Researcher: The target is the pyridoxamine 5'-phosphate oxidase Alr4036 family FMN-binding domain-containing protein from Alphaproteobacteria.

Target sequence: MKNMPLKNIHNEIWEDLKDGVKNTKSSFHFPVISTINKDGFPSSRTVVLREINKKNKIISFNTDVRSNKWLEINNNNKVSVNIYDANKKTQIRIIGAATVNYKNKKWDSAWESTPKMSRECYSTPYSPSTVISKPDDIDINLNQIKTENYEKYKVNFGRVDIKIYSLDWLYLIHSGHRRAKFIYDKKISMVWIAP

Starting binder: SSSSAEEADRIFFMQFMAIMRQLLAVMAMGGAQAPEAQARLRQLLQEIQDMLDAGGLTEEQVKELRWVYDFVVEEMNQ

Modelled complex:
């Protein structure tokens, strides 16, 4: 690439994505994903960035397999992702294709990285009458708690990988906006574009 | 002492399970997007943040709370 500022911007986006995996104060930790619903309309919500792979151009999040986003991705895998960083006055627009991972190696690895007690987040029933028919006793033995098996909720856990096709970078300043696009074809195309 | 550490762990577990039960109850009532569900979920976020701000948690306990915090944020934005 002959455009050194473009190469630096591209690297910075990926460094921000990498930081966003564990930095809960990063705007990159809570991206907005848009999926296509059964009626062909976009449906958007916040997800938690859980993993990145720069080499393969993948970002990943976890979700409940009973969620609308899981069902929508299974029906149509085309997605967009939006991230706005107010401190950097920067918006990142991503388009790509999502792959669901369930009962495979990537699903196992994502589950293993989930804190044990937090795995209960995937225990929600479909009916309110069955949520707390017999709540756990609050008089709890710490040794029993530490050996509690949360693996029964894994059936509701899902991992989504998004293969990025392009990154659209917009820098918002009063003196003049800048915009760049990075397209992952056989090679990376990096171009300045009109704001 | 170990009995003091065991008491702190028990208190954390009871607080964490209370948060988890409230979260699961809201989600089972048919929608995180209802105004009353949103208010309850914001209260849970504040309770989790208060526990994190109070300190005195193990590294693993912090990891558990931050994960549930993230999950609540995600559910509020479904």
């Amino acid at each position: 690439m002959k455009n050194m500022p473009l190469k630096n911007i591209h690297n910075e986006i990926w460094e921000d994505l990498k930081d966003g995996v564990k930095n809960t104060k990063s705007s990159f930790h809570f991206p907005v994903i848009s999926t296509i619903n059964k009626d062909g309309f976009p449906s958007s919500r916040t997800v938690v960035l859980r993993e990145i792979n720069k080499k393969n151009k993948i970002i990943s999040f976890n979700t409940d397999v009973r969620s609308n986003k899981w069902l929508e991705i299974n029906n149509n895998n085309k997605v967009s992702v939006n991230i706005y960083d107010a401190n950097k006055k920067t918006q990142i627009r991503i388009i790509g294709a999502a792959t669901v991972n369930y009962k495979n190696k990537k699903w196992d690895s994502a589950w293993e990285s989930t804190p044990k007690m937090s795995r209960e987040c995937y225990s929600t029933p479909y009916s309110p009458s069955t949520v707390i028919s017999k709540p756990d006793d609050i008089d709890i033995n710490l040794n029993q708690i530490k050996t509690e098996n949360y693996e029964k909720y894994k059936v509701n856990f899902g991992r989504v990988d998004i293969k990025i096709y392009s990154l659209d970078w917009l820098y918002l300043i009063h003196s003049g906006h800048r915009r760049a696009k990075f397209i992952y074809d056989k090679k990376i195309s990096m171009v300045w574009i009109a704001p | 002492s170990s009995s003091s550490a065991e008491e702190a762990d028990r208190i954390f577990f009871m607080q964490f399970m209370a948060i988890m039960r409230q979260l699961l109850a809201v989600m089972a009532m048919g929608g995180a997007q209802a105004p009353e569900a949103q208010a309850r979920l914001r209260q849970l976020l504040q309770e989790i943040q208060d526990m994190l701000d109070a300190g005195g948690l193990t590294e693993e306990q912090v990891k558990e709370l931050r994960w549930v915090y993230d999950f609540v944020v995600e559910e509020m934005n479904q």

Modeller: Every structure and binding effect here is a prediction, presumably reasonable but never measured.

Researcher: Binder L24 touches target T124, and binder N77 rests against target T46. Would L24→K with N77→S be a step backward?

Modeller: No, a predicted step forward, making this variant the incumbent, the design to build on. K24 forms a salt bridge with target E120 and a hydrogen bond with S123, while S77 hydrogen-bonds to target T46's backbone and side chain. Either set of polar contacts could explain the gain.

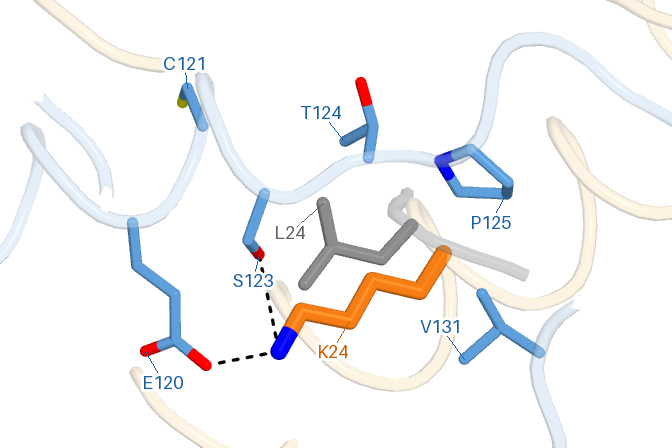
L24→K, with the old side chain gray, the new orange, and target residues including E120, S123 and T124 blue. Only one of the repeated predictions is pictured each time, with dashes for its possible hydrogen bonds; only those that persist from model to model count as bonds in the text.

Researcher: Binder D70 hydrogen-bonds to target H29 and forms a salt bridge with R50, while binder E75 grazes target Y126. How's binding affected by D70→L with E75→S?

Modeller: Very negatively, the predictions say, and the incumbent stays. No reliable bound arrangement emerges. Losing the charge pair is a plausible cause, though the mutations aren't separated.

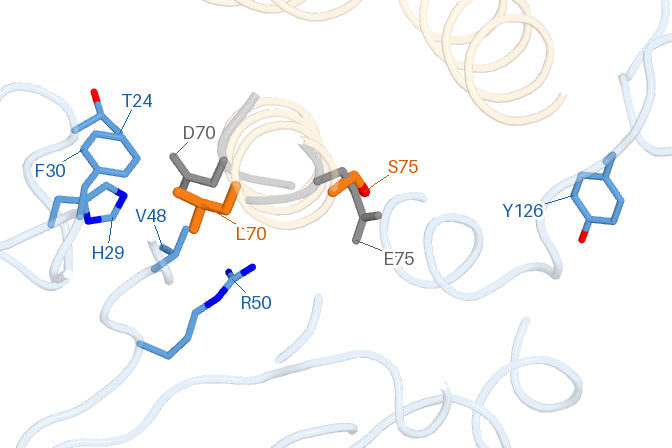
D70→L and E75→S near target H29, R50 and Y126.

Researcher: Binder M29, in the first helix, has no consistent target contact. Will the target be bound less tightly after M29→Q?

Modeller: No, about equally tightly in the predictions, so M29 stays. Glutamine finds no lasting partner either, which probably explains the indifference.

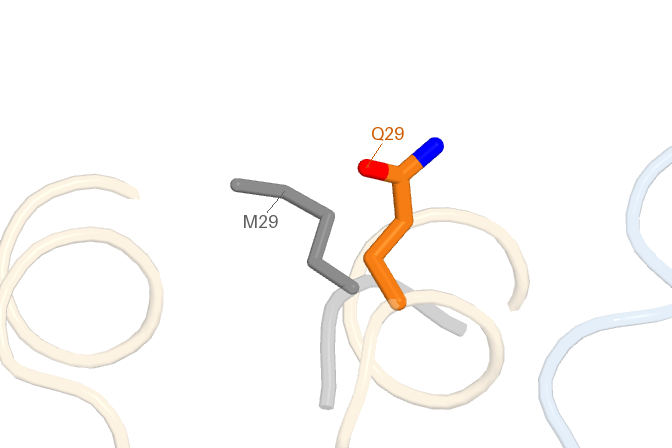
M29→Q, with no target residue near enough to draw.

Researcher: Binder F16 leans on target M117. Is binding gained or reduced with F16→E?

Modeller: Neither; predicted binding is essentially unchanged, and the mutation is set aside. Glutamate still reaches M117, suggesting that this contact doesn't require an aromatic ring.

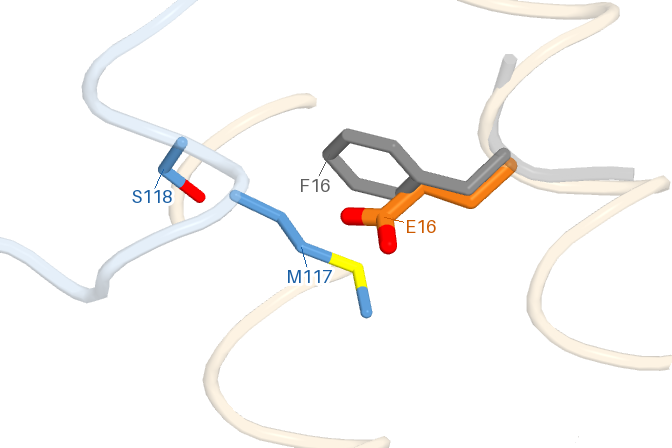
F16→E beside target M117 and S118.

Researcher: Binder M20 lies against E120 and C121 in a target helix. If the M20→K variant were made, would it lose grip?

Modeller: No, its modelled grip stays about the same, and M20 remains. Lysine pairs with target E120 and hydrogen-bonds to M117's backbone, but binder M27 and Q78 lose contacts, perhaps cancelling the benefit.

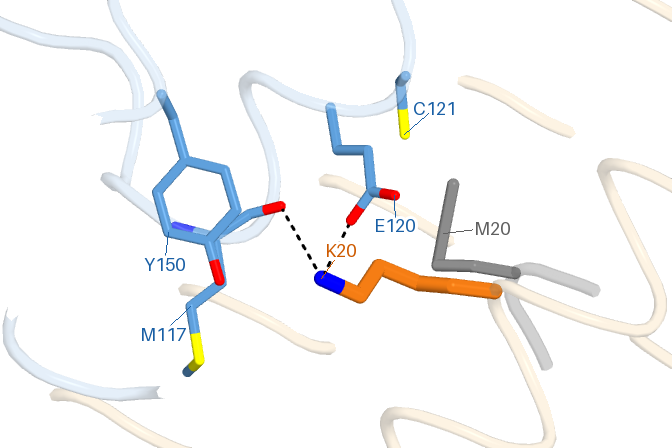
M20→K among target M117, E120 and C121.

Researcher: Binder D70 engages target H29 and R50, and binder S77 bonds to target T46. Pick the word for binding with D70→R and S77→Y: stronger or weaker?

Modeller: Far weaker, by prediction, so both are dropped. The binder has no dependable placement from which to read contacts. Arginine may be repelled by target R50, and tyrosine may be too bulky to replace serine.

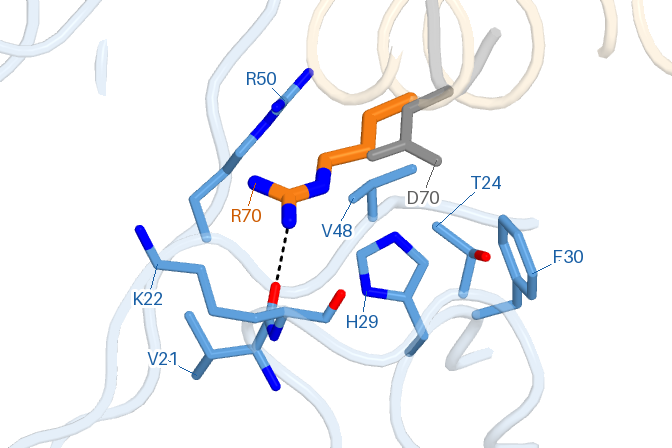
D70→R near target H29, F30 and R50.

Researcher: Would F16→V with D70→T be a step backward, given that F16 touches target M117 and D70 pairs with target R50?

Modeller: Yes, predicted binding worsens greatly, and the incumbent stands. V16 still touches M117, and T70 hydrogen-bonds to R50, but the salt bridge and the bond to target H29 disappear. Binder V68 and S77 also lose contacts. A neutral hydroxyl seems a poor substitute for the carboxylate, although valine may share the blame.

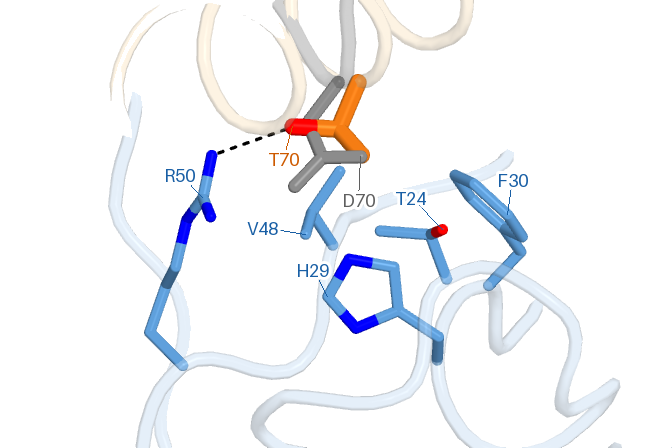
D70→T beside target H29, V48 and R50.

Researcher: Binder W67, in the third helix, nestles among target R50, T114, P115, S118, C121 and Y122. How's binding affected by W67→Y?

Modeller: Positively, as computed, and this becomes the incumbent. Tyrosine keeps most of that packing and adds hydrogen bonds to target N62 and Y122. The site appears to suit a ring tipped with a hydroxyl.

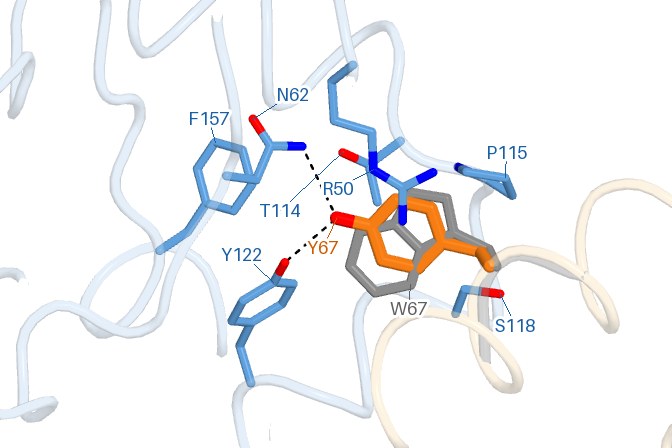
W67→Y among target R50, N62, P115 and Y122.

Researcher: Binder L41, in the second helix, makes no regular target contact, while V68 meets target S118 and C121. Will the target be bound less tightly after L41→Y and V68→L?

Modeller: No, more tightly in the predictions, so both join the incumbent. Y41 stays off the interface, and L68 only brushes valine's former partners. Binder K24 trades its salt bridge for hydrogen bonds to the backbone of target E120 and C121. These contacts don't clearly explain the gain or assign it to either mutation.

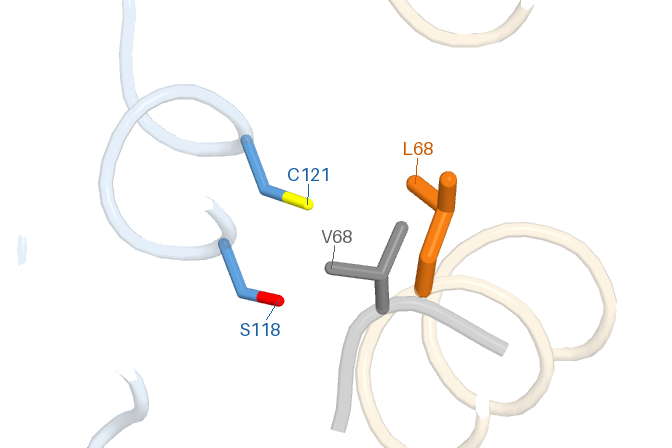
V68→L beside target S118 and C121.

Researcher: Binder F16 now rests on target M117 and S118. Is binding gained or reduced with F16→S?

Modeller: Reduced, according to the predictions, so F16 stays. Serine scarcely reaches M117. Since glutamate is tolerated in an earlier incumbent, reach probably matters more here than aromatic character.

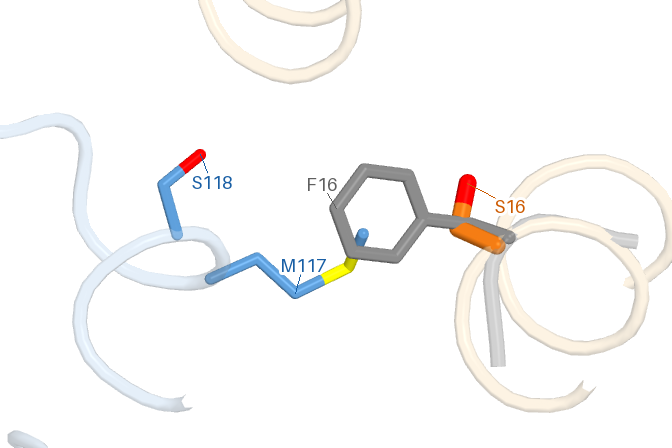
F16→S next to target M117 and S118.

Researcher: Binder D70 bonds with target H29 and R50, and binder V73 touches target F30. Would a variant with D70→Y and V73→Y lose grip?

Modeller: Yes, its predicted grip loosens sharply, and neither is kept. Y70 lies against target T24, H29, F30 and V48 and bonds to T24's backbone, while Y73 touches target F30 and T46. The added packing apparently cannot replace the salt bridge, though Y73 could also be harmful.

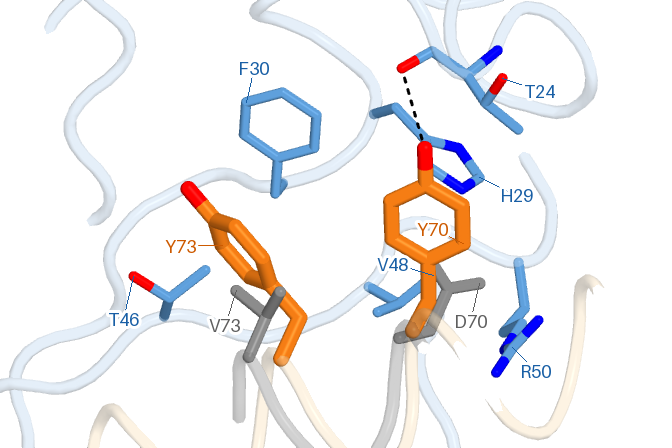
D70→Y and V73→Y near target T24, F30, T46 and R50.

Researcher: Binder K24 bonds to the target backbone at E120, C121 and S123, and binder Y67 to target N62 and Y122. With K24→R and Y67→W, is binding stronger or weaker?

Modeller: Weaker, as modelled, so the incumbent holds. Arginine reaches target Y126 but loses the bonds to E120's backbone and S123's side chain. Tryptophan keeps the packing without tyrosine's hydrogen bonds. Either loss could matter.

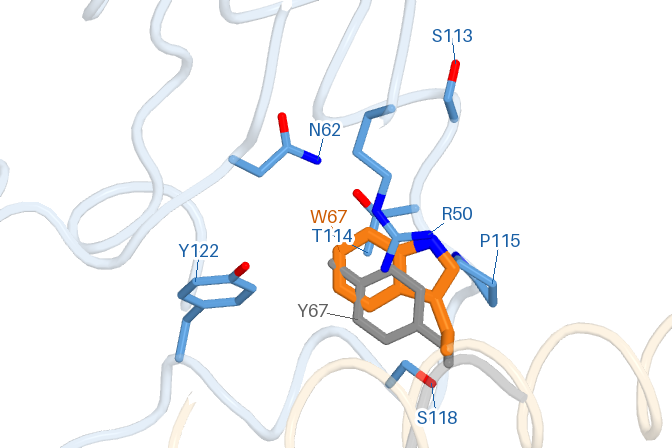
Y67→W among target R50, N62 and Y122.

Researcher: Binder M17 skims target M117 and E120, while Y67 fills the site around target R50, N62 and Y122. Would M17→Y with Y67→N be a step backward?

Modeller: Yes, computed binding worsens, and both are discarded. Y17 makes only glancing contacts. N67 touches target P115 and bonds to S118 but no longer reaches R50, N62, T114 or Y122. Asparagine is probably too short, though its effect isn't isolated.

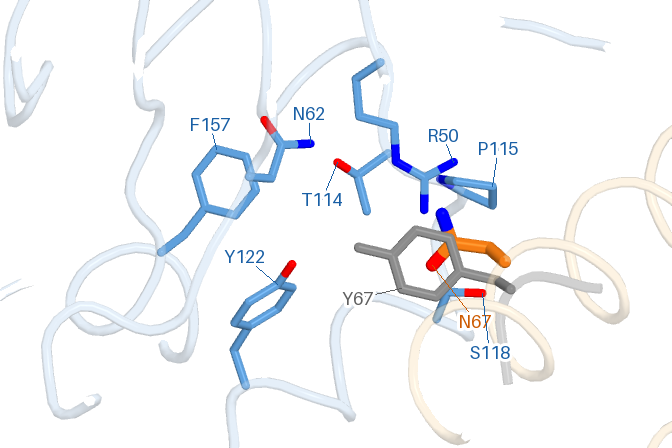
Y67→N near target N62, P115, S118 and Y122.

Researcher: Binder E74 touches V47 and V48 in a target loop and hydrogen-bonds to V48's backbone. How's binding affected by E74→F?

Modeller: Negatively, by prediction, so E74 remains. Phenylalanine contacts target V47 and K69, but its ring cannot make the backbone bond, which is the likely cost.

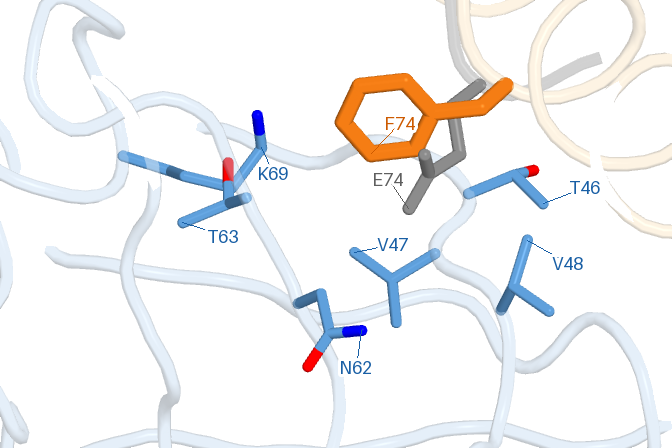
E74→F beside target V47, V48 and K69.

Researcher: Binder E64 hydrogen-bonds to the backbone of target K116, M117 and S118, and to S118's side chain. Will the target be bound less tightly after E64→W?

Modeller: Yes, less tightly in the predictions, so E64 stays. Tryptophan still touches target P115 and M117, but only the bond from its own backbone to S118 survives. Glutamate probably caps the start of this target helix, accepting bonds from exposed amide groups as tryptophan cannot.

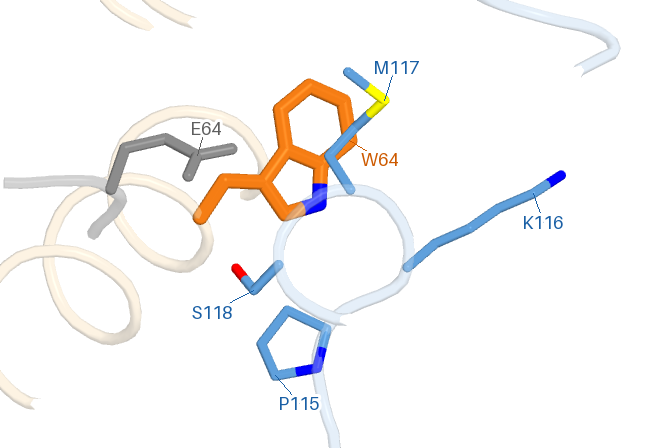
E64→W against target P115, K116, M117 and S118.

Researcher: Binder F12 and F13 both touch target M117, and F13 also meets target I138. Is binding gained or reduced with F12→V and F13→M?

Modeller: Neither; expected binding is about unchanged, and the incumbent stays. V12 loses regular contact, while M13 settles against target L142 and I145. This hydrophobic patch seems able to accept different arrangements.

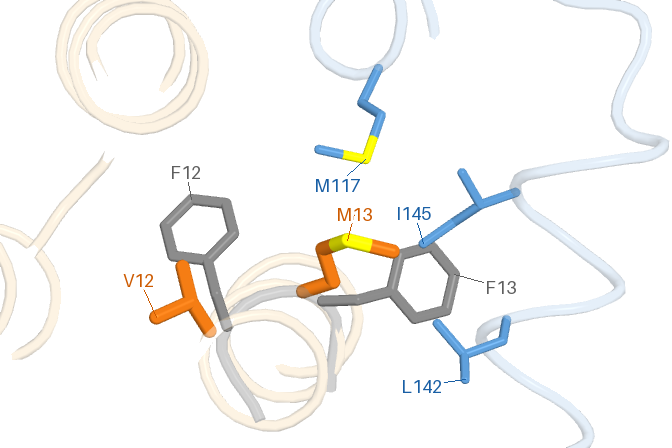
F12→V and F13→M near target M117, L142 and I145, with the old binder overlaid on the new pose.

Researcher: Binder E74 and S77 bond to the target backbone at V48 and T46, respectively. Would a variant with E74→Q and S77→T lose grip?

Modeller: No, its predicted grip is much the same, and neither is adopted. Q74 keeps the V48 bond and adds one to target N62's backbone, while T77 touches T46 without bonding. Hydrogen bonding may matter more than charge at position 74, although the mutations could offset each other.

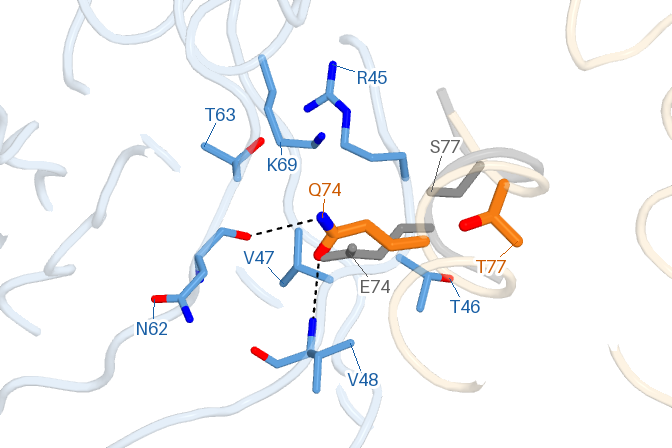
E74→Q and S77→T near target T46, V48 and N62.

Researcher: Binder Y67 bonds to target N62 and Y122, and binder S77 to target T46. Pick the word for binding with Y67→W and S77→T: stronger or weaker?

Modeller: Weaker, as computed, leaving the incumbent in place. Both replacements keep packing against the target but lose those hydrogen bonds. Tryptophan is the likelier cause, given that W67→Y helps on its own.

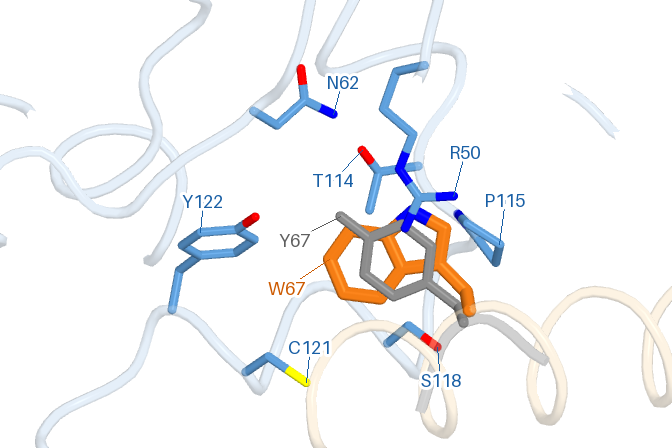
Y67→W among target N62, C121 and Y122.

Researcher: Which design comes out best overall?

Modeller: The variant carrying L24→K, L41→Y, W67→Y, V68→L and N77→S. It is predicted to bind far better than the start, with a confidently modelled interface.

Its sequence: SSSSAEEADRIFFMQFMAIMRQLKAVMAMGGAQAPEAQARYRQLLQEIQDMLDAGGLTEEQVKELRYLYDFVVEEMSQ

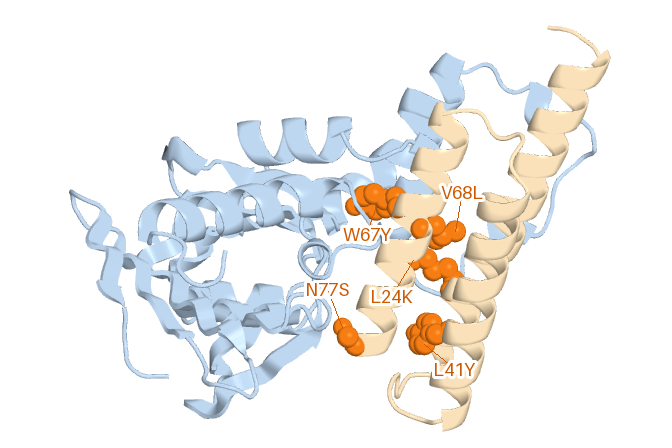
The final complex, with the target pale blue, the binder pale orange and side chains that differ from the start as orange spheres.

Researcher: What does this target want from a binder?

Modeller: The predictions favor well-placed polar groups along the binder's third helix: glutamate at 64 for the target backbone from K116 to S118, tyrosine at 67 for target N62 and Y122, and aspartate at 70 for target H29 and R50. Binder position 74 appears to need a hydrogen-bonding side chain for target V48, and serine at 77 suits target T46.

On the first helix, they favor lysine at 24 near target S123 and enough length at 16 to reach target M117, while 12, 13, 20 and 29 tolerate the substitutions tried. Binder K24, S77, Y41 and L68 arrive in paired mutations, so their individual worth is uncertain.

The predictions argue against trading hydrogen bonds for aromatic bulk at 64, 67 or 74, and against small polar residues at 16 or 67. Above all, they favor keeping binder D70: every variant replacing it fares far worse, although each also carries another mutation.